The starting design is a nanobody directed at an NADH dehydrogenase from an unclassified Candidatus Gracilibacteria bacterium. The target sequence may represent just one domain of the protein.

Target: MQKIIKVCTGKRCSEKFSGYIIKRLEADKKFYHYDENIKIEPSACMGRCENGPNVNFDDEVIGQQNPIKSSEILRKKIEEWKKSN

Starting nanobody: QVQLVESGGGLVQAGGSLRLSCAASGRDVSEYQYGWFRQAPGKERDIVAAISSSGRYTYYADSVKGRFTISRDNAKNTVYLQMNSLKPEDTAVYYCNAGRLYTESFRIIDSWGQGTQVTVSS

Structure prediction before any mutation:
């Protein structure tokens, strides 16, 4: 089952480098050999622009993201998803 | 598109400093965000620092916080990376990126420079 990651591309999130978050996550899913299991999509503003950039990691929205923070979260989620019980 | 030329790389001893420059030319260069990335041998190209088109926001990788400073001079269309307290692990080719996100189409358009080598000897 494909997981959906949504990255806020609203103006304020873009000014805080949401584009670089997207670049990092696209690279990470390939690095971990999981790129067919993850789709990265744009998202409109999630209603908390001052807490941005916001990223939805399937069904969990996390604010104040940057490329490194988002990468670490994705790594942990991939580890959990690969261990599915 | 935007054309980017990096300069300022070289060989430096650990603890030393370097200042990298990225000269931007082309259309709408002030409307782009800029980032410095680096690629060490056998590794992927990783973001080091970024500065927004307005200059209002900056980002630093944890490994360089407090040691590196990104800045931009819009009068000269140039972006700088001041690198202090250099360590051997900072050795890499450093690349400048100019990026623009078109939110309506979810398109990221970017340009890369040719890279400049930074070598930090112990």
């Amino acid at each position: 089952m494909q997981k959906i990651i949504k990255v806020c591309t609203g103006k304020r999130c873009s000014e805080k480098f949401s584009g670089y978050i997207i670049k990092r996550l696209e690279a990470d899913k390939k690095f971990y050999h999981y790129d067919e299991n993850i789709k990265i999509e744009p998202s409109a503003c999630m209603g908390r622009c001052e807490n941005g950039p916001n990223v939805n990691f399937d069904d969990e929205v996390i604010g104040q993201q940057n490329p490194i923070k988002s990468s670490e979260i994705l790594r942990k989620k991939i580890e959990e998803w690969k261990k599915s019980n | 598109q935007v054309q980017l030329v990096e300069s300022g790389g070289g060989l430096v001893q650990a603890g030393g400093s370097l200042r990298l420059s990225c000269a931007a030319s082309g259309r709408d260069v002030s409307e782009y965000q800029y980032g410095w990335f680096r690629q060490a041998p056998g590794k992927e190209r990783d973001i080091v620092a970024a500065i927004s088109s307005s200059g209002r926001y900056t980002y630093y990788a944890d490994s360089v916080k407090g040691r590196f400073t990104i800045s931009r001079d819009n009068a000269k269309n140039t972006v700088y990376l001041q690198m202090n307290s250099l360590k051997p692990e900072d050795t890499a080719v450093y690349y400048c990126n100019a990026g623009r996100l078109y939110t309506e189409s979810f398109r990221i358009i970017d340009s890369w420079g040719q890279g400049t080598q930074v070598t930090v000897s112990s």

Residues are numbered sequentially along each chain, without an antibody numbering scheme. All structures here are predictions, and every outcome is computed from the modelled interface, not measured.

The nanobody sits against a helical stretch of the target and its neighboring loops. Target Y20 is surrounded by binder Q33, G35, F37, I47, A50 and N97, while CDR2 covers target F17. CDR3 reaches target T9, I22 and P42, and its D110 forms a salt bridge with target K23. This design is the first baseline, and each mutant is built on and compared with the best design so far. Mutations always refer to the binder.

The CDR3 mutations G99S and T103P together come out ahead in the prediction. Serine rests against target Y20, which glycine only grazes, while proline loses most of threonine's contact with target T9. The gain could reflect added packing or a stiffer loop, but neither mutation can be credited alone. Both enter the baseline.

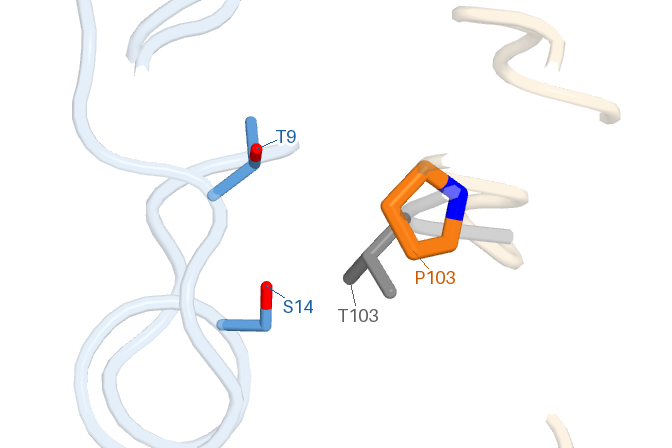
T103P beside target T9 and S14, with the old side chain in gray, the new one in orange and target residues in blue. Throughout, dashed lines are the polar contacts of just the one model drawn; the text goes by what most predictions agree on, which may be fewer bonds.

With Y59S in CDR2 and I108V in CDR3, predicted affinity falls. Tyrosine spans target F17, N66 and P67, whereas serine reaches only F17. Valine keeps target I22 and adds K23, though framework W112 loses its own contact with K23. Removing the broad aromatic surface is a plausible cost, but the pair leaves the cause open.

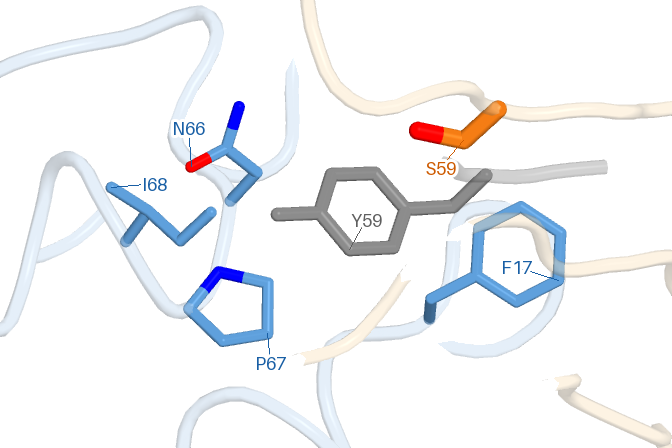
Y59S with target F17, N66, P67 and I68.

A98M in CDR3 leaves predicted affinity about level. Neither alanine nor methionine makes a steady contact with the target, so the longer side chain apparently has nothing to grip. Some neighbors gain contacts and others lose them, and the baseline stays as it is.

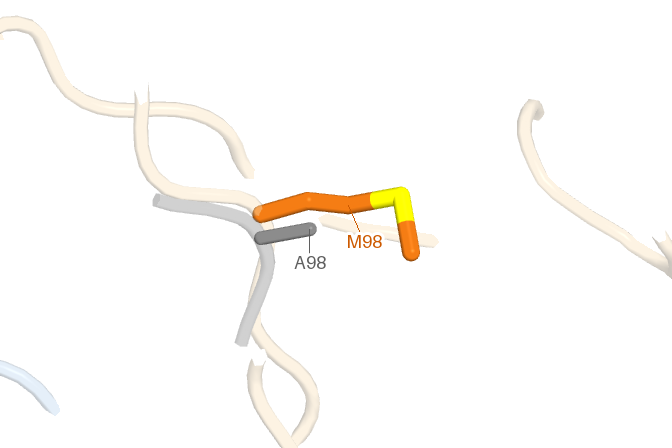
A98M, with no target residue close enough to draw.

S52Y in CDR2 comes out behind in the prediction. Serine lies against target F17, and tyrosine extends that contact to S14 and E15. However, binder Y57 loses target K16 and binder Y59 loses target P67. The new ring seems to win its contacts by displacing neighbors.

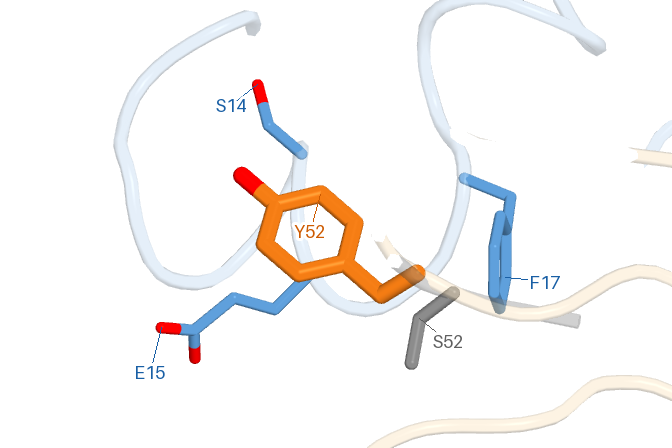
S52Y with target S14, E15 and F17.

Combining G35L in CDR1 with S99N in CDR3 sends predicted affinity sharply down. The mutant cannot be placed on the target with confidence, so there are no new contacts to read. In the baseline, both positions meet target Y20, G35 through a backbone hydrogen bond and S99 through packing. Crowding around that ring is a possible cause, from either mutation or both.

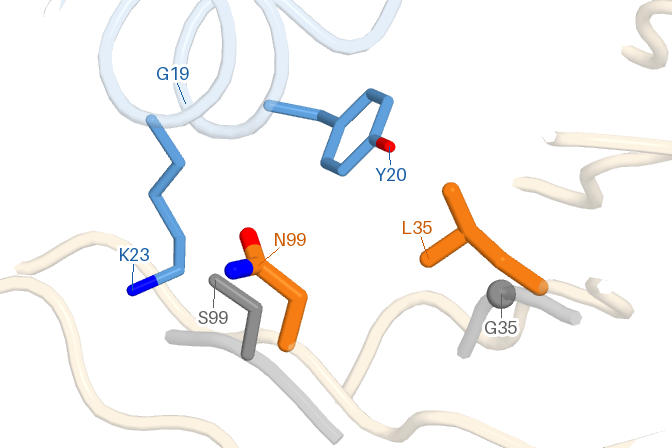
S99N and G35L with target G19, Y20 and K23.

G35F on its own lowers predicted affinity. Phenylalanine touches target F17 and Y20, but the backbone hydrogen bond to Y20 disappears, and binder Q33 and A50 lose contact with that tyrosine. Glycine's lack of a side chain probably leaves the room Y20 needs to settle in.

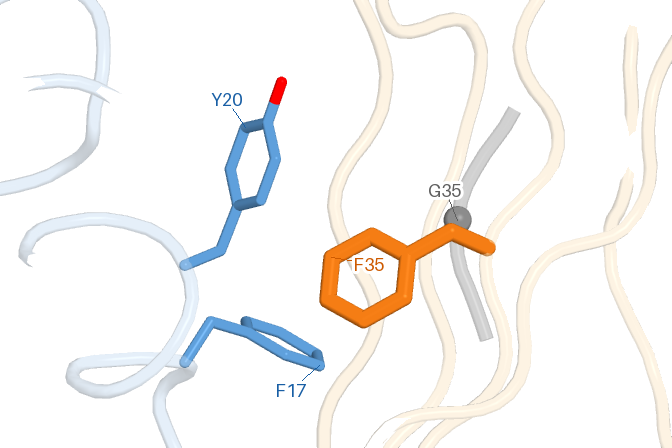
G35F with target F17 and Y20.

For F106G in CDR3, predicted affinity rises. In the baseline, phenylalanine leans on target P42, while glycine only brushes P42 and I22. Elsewhere, binder P103 gains packing and a backbone hydrogen bond with target T9, and framework I47 reaches target I68. Removing the ring may let the loop seat itself better, repaying the local loss. G106 joins the baseline.

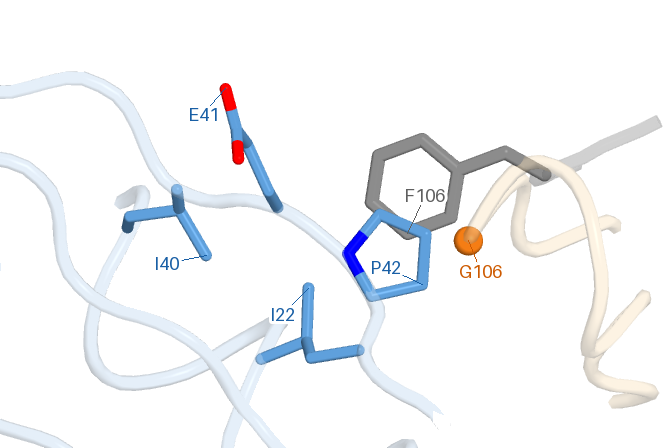
F106G with target I22, I40, E41 and P42.

A50I in CDR2 and N97V in CDR3 together fall far behind in the prediction, and no reliable binding arrangement emerges. In the baseline, alanine fits against target F17 and Y20, and asparagine both packs and hydrogen bonds with Y20. Isoleucine adds bulk, and valine has no side-chain group for hydrogen bonding. Either could disturb the pocket around Y20.

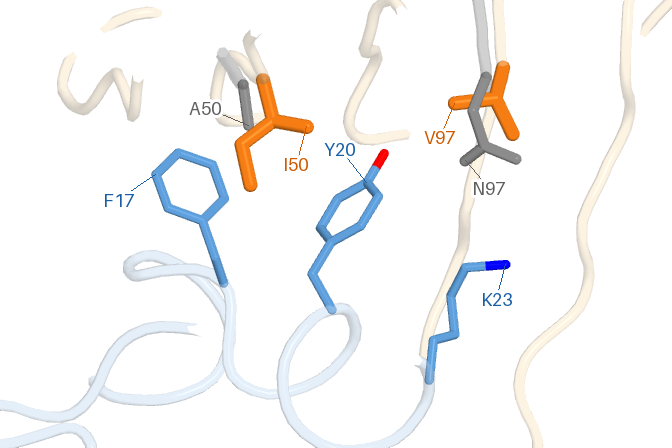
A50I and N97V with target F17, Y20 and K23.

Predicted affinity drops with D110R in CDR3. Aspartate's salt bridge to target K23 gives way to an arginine that lies along the lysine and hydrogen bonds to the backbone of target G19. Binder P103 also loses its packing against target T9. The new contacts seem a poor trade for a complementary charge, especially as they bring two positive side chains together.

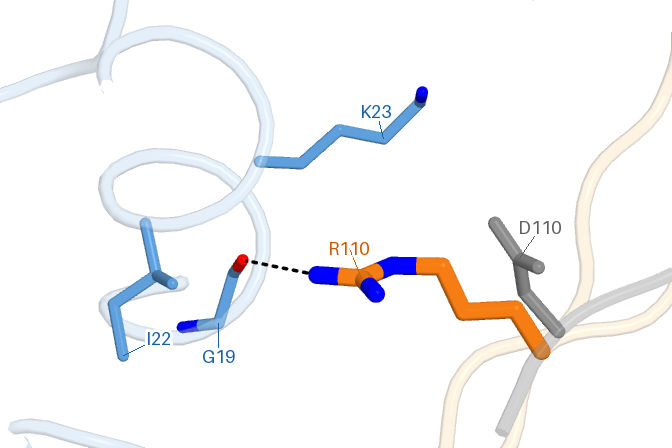
D110R with target G19, I22 and K23.

The CDR3 pair P103H and D110W also comes out behind in the prediction. Histidine touches target K11 in place of proline's packing and backbone hydrogen bond with T9. Tryptophan spreads across target G19, Y20 and K23 but cannot form the salt bridge, and binder N97 stops packing against Y20. Both mutations give up a polar interaction, so either may contribute.

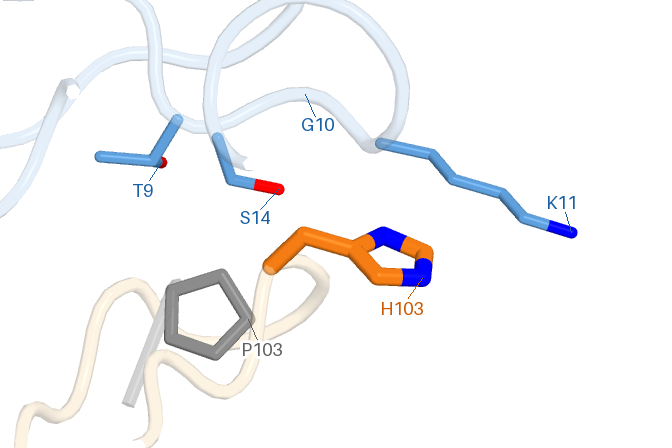
P103H with target T9, G10, K11 and S14.

E104Q with D110P, both in CDR3, brings a large fall in predicted affinity. Position 104 stays at the fringe of target P42 with either side chain. Proline at 110 scarcely reaches target K23, and binder N97 loses its packing and backbone hydrogen bond with target Y20. The lost charge pairing and proline's constraint on the backbone make D110P the likelier cause, although it is not tested alone.

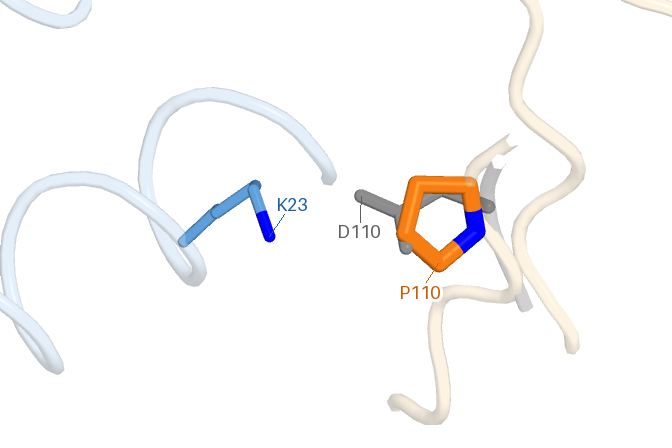
D110P with target K23.

G35W in CDR1 lands far behind the baseline in the prediction. Like phenylalanine, tryptophan contacts target F17 and Y20 at the expense of the backbone hydrogen bond, and binder Q33 and A50 again lose Y20. Every larger residue tried here belongs to a losing mutant, which suggests that the empty space itself is useful.

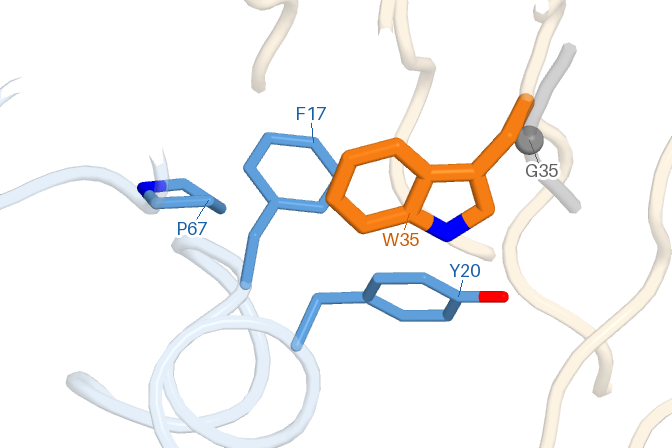
G35W with target F17, Y20 and P67.

With I51G in CDR2, predicted affinity declines. Both residues make only marginal contact with target F17, so direct contacts do not explain the result. Binder N97 loses its backbone hydrogen bond to target Y20, and S99 loses its contact there too. Isoleucine may support the nanobody's fold and so help position the binding surface.

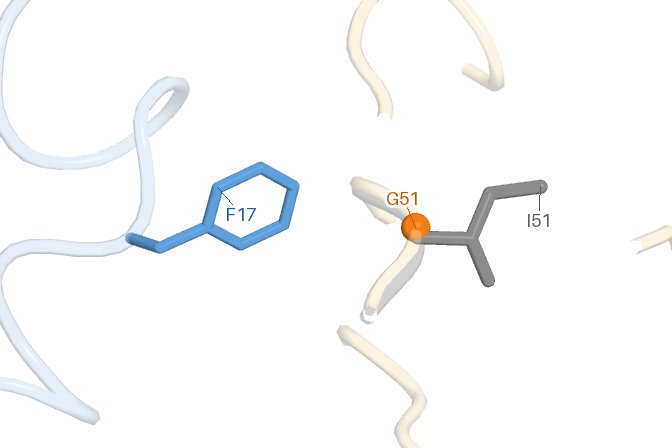
I51G with target F17.

S99L in CDR3 comes out ahead in the prediction. Serine meets only target Y20, whereas leucine covers G19, Y20 and K23 along the helix. Binder L101 gains target S18, and Q33 trades Y20 for F17 and a hydrogen bond to the backbone of S14. Leucine's branched, nonpolar side chain probably fits well between the tyrosine ring and the lysine's hydrocarbon stem. L99 is carried into the baseline.

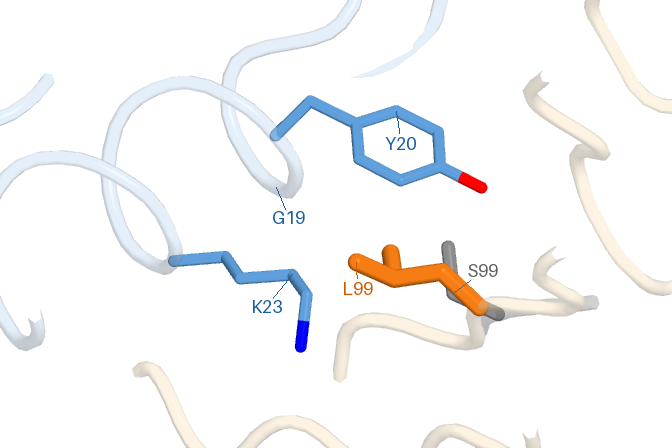
S99L with target G19, Y20 and K23.

L99F cuts predicted affinity steeply. Phenylalanine touches the same target residues, G19, Y20 and K23, but binder Q33 loses its hydrogen bond to target S14, and framework E44 and I47 lose target F31 and I68, respectively. The larger, rigid ring may shift the whole nanobody, loosening distant contacts.

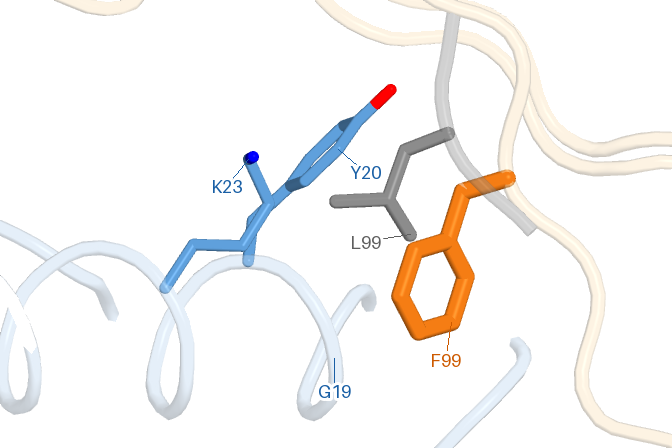
L99F with target G19, Y20 and K23.

L99Q trails the baseline in the prediction. Glutamine keeps target G19 and Y20 and adds a hydrogen bond to the G19 backbone, but it loses K23. Binder Q33 also gives up its hydrogen bond to target S14, and I47 loses target I68. This spot appears to value a snug nonpolar fit above an extra polar bond.

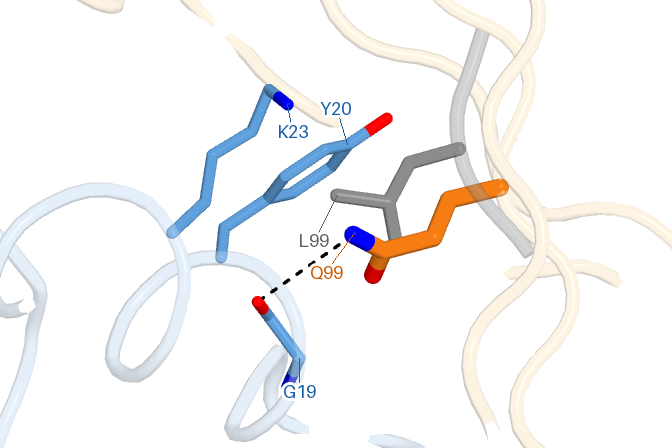
L99Q with target G19, Y20 and K23.

The best design overall carries G99L (by way of serine), T103P and F106G. It comes out far ahead of the starting nanobody in the prediction, with a confidently modelled interface.

Final nanobody: QVQLVESGGGLVQAGGSLRLSCAASGRDVSEYQYGWFRQAPGKERDIVAAISSSGRYTYYADSVKGRFTISRDNAKNTVYLQMNSLKPEDTAVYYCNALRLYPESGRIIDSWGQGTQVTVSS

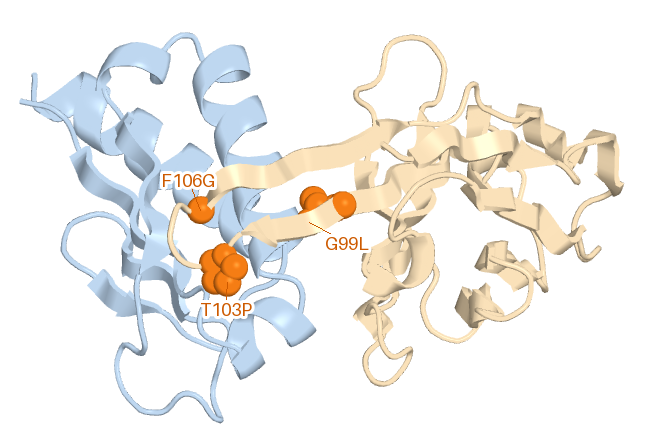
The final complex, with the target in pale blue, the binder in pale orange and the side chains that differ from the start as orange spheres.

Against this target, the predictions favor a close-fitting pocket around Y20. Binder G35 leaves room and supplies a backbone hydrogen bond, F37 and I47 line the pocket, and leucine at 99 covers the adjoining helix better than serine, glutamine or phenylalanine. Small A50 and hydrogen-bonding N97 also look worth keeping, though they are only changed together.

Around that pocket, the predictions favor aspartate at binder 110 opposite target K23, and the final model also pairs framework D46 with target R24. Target F17 is covered by a small S52 and the aromatic Y57 and Y59, with I51 probably giving support from behind. In CDR3, glycine is preferred to phenylalanine at 106, alongside a P103 that meets target T9.

The changes to avoid are added bulk at binder 35 or 52, a phenylalanine ring at 99, loss of the side chain at 51 and loss of the negative charge at 110. In these predictions, a side chain that touches more of the target often does worse when it disturbs the contacts already around it.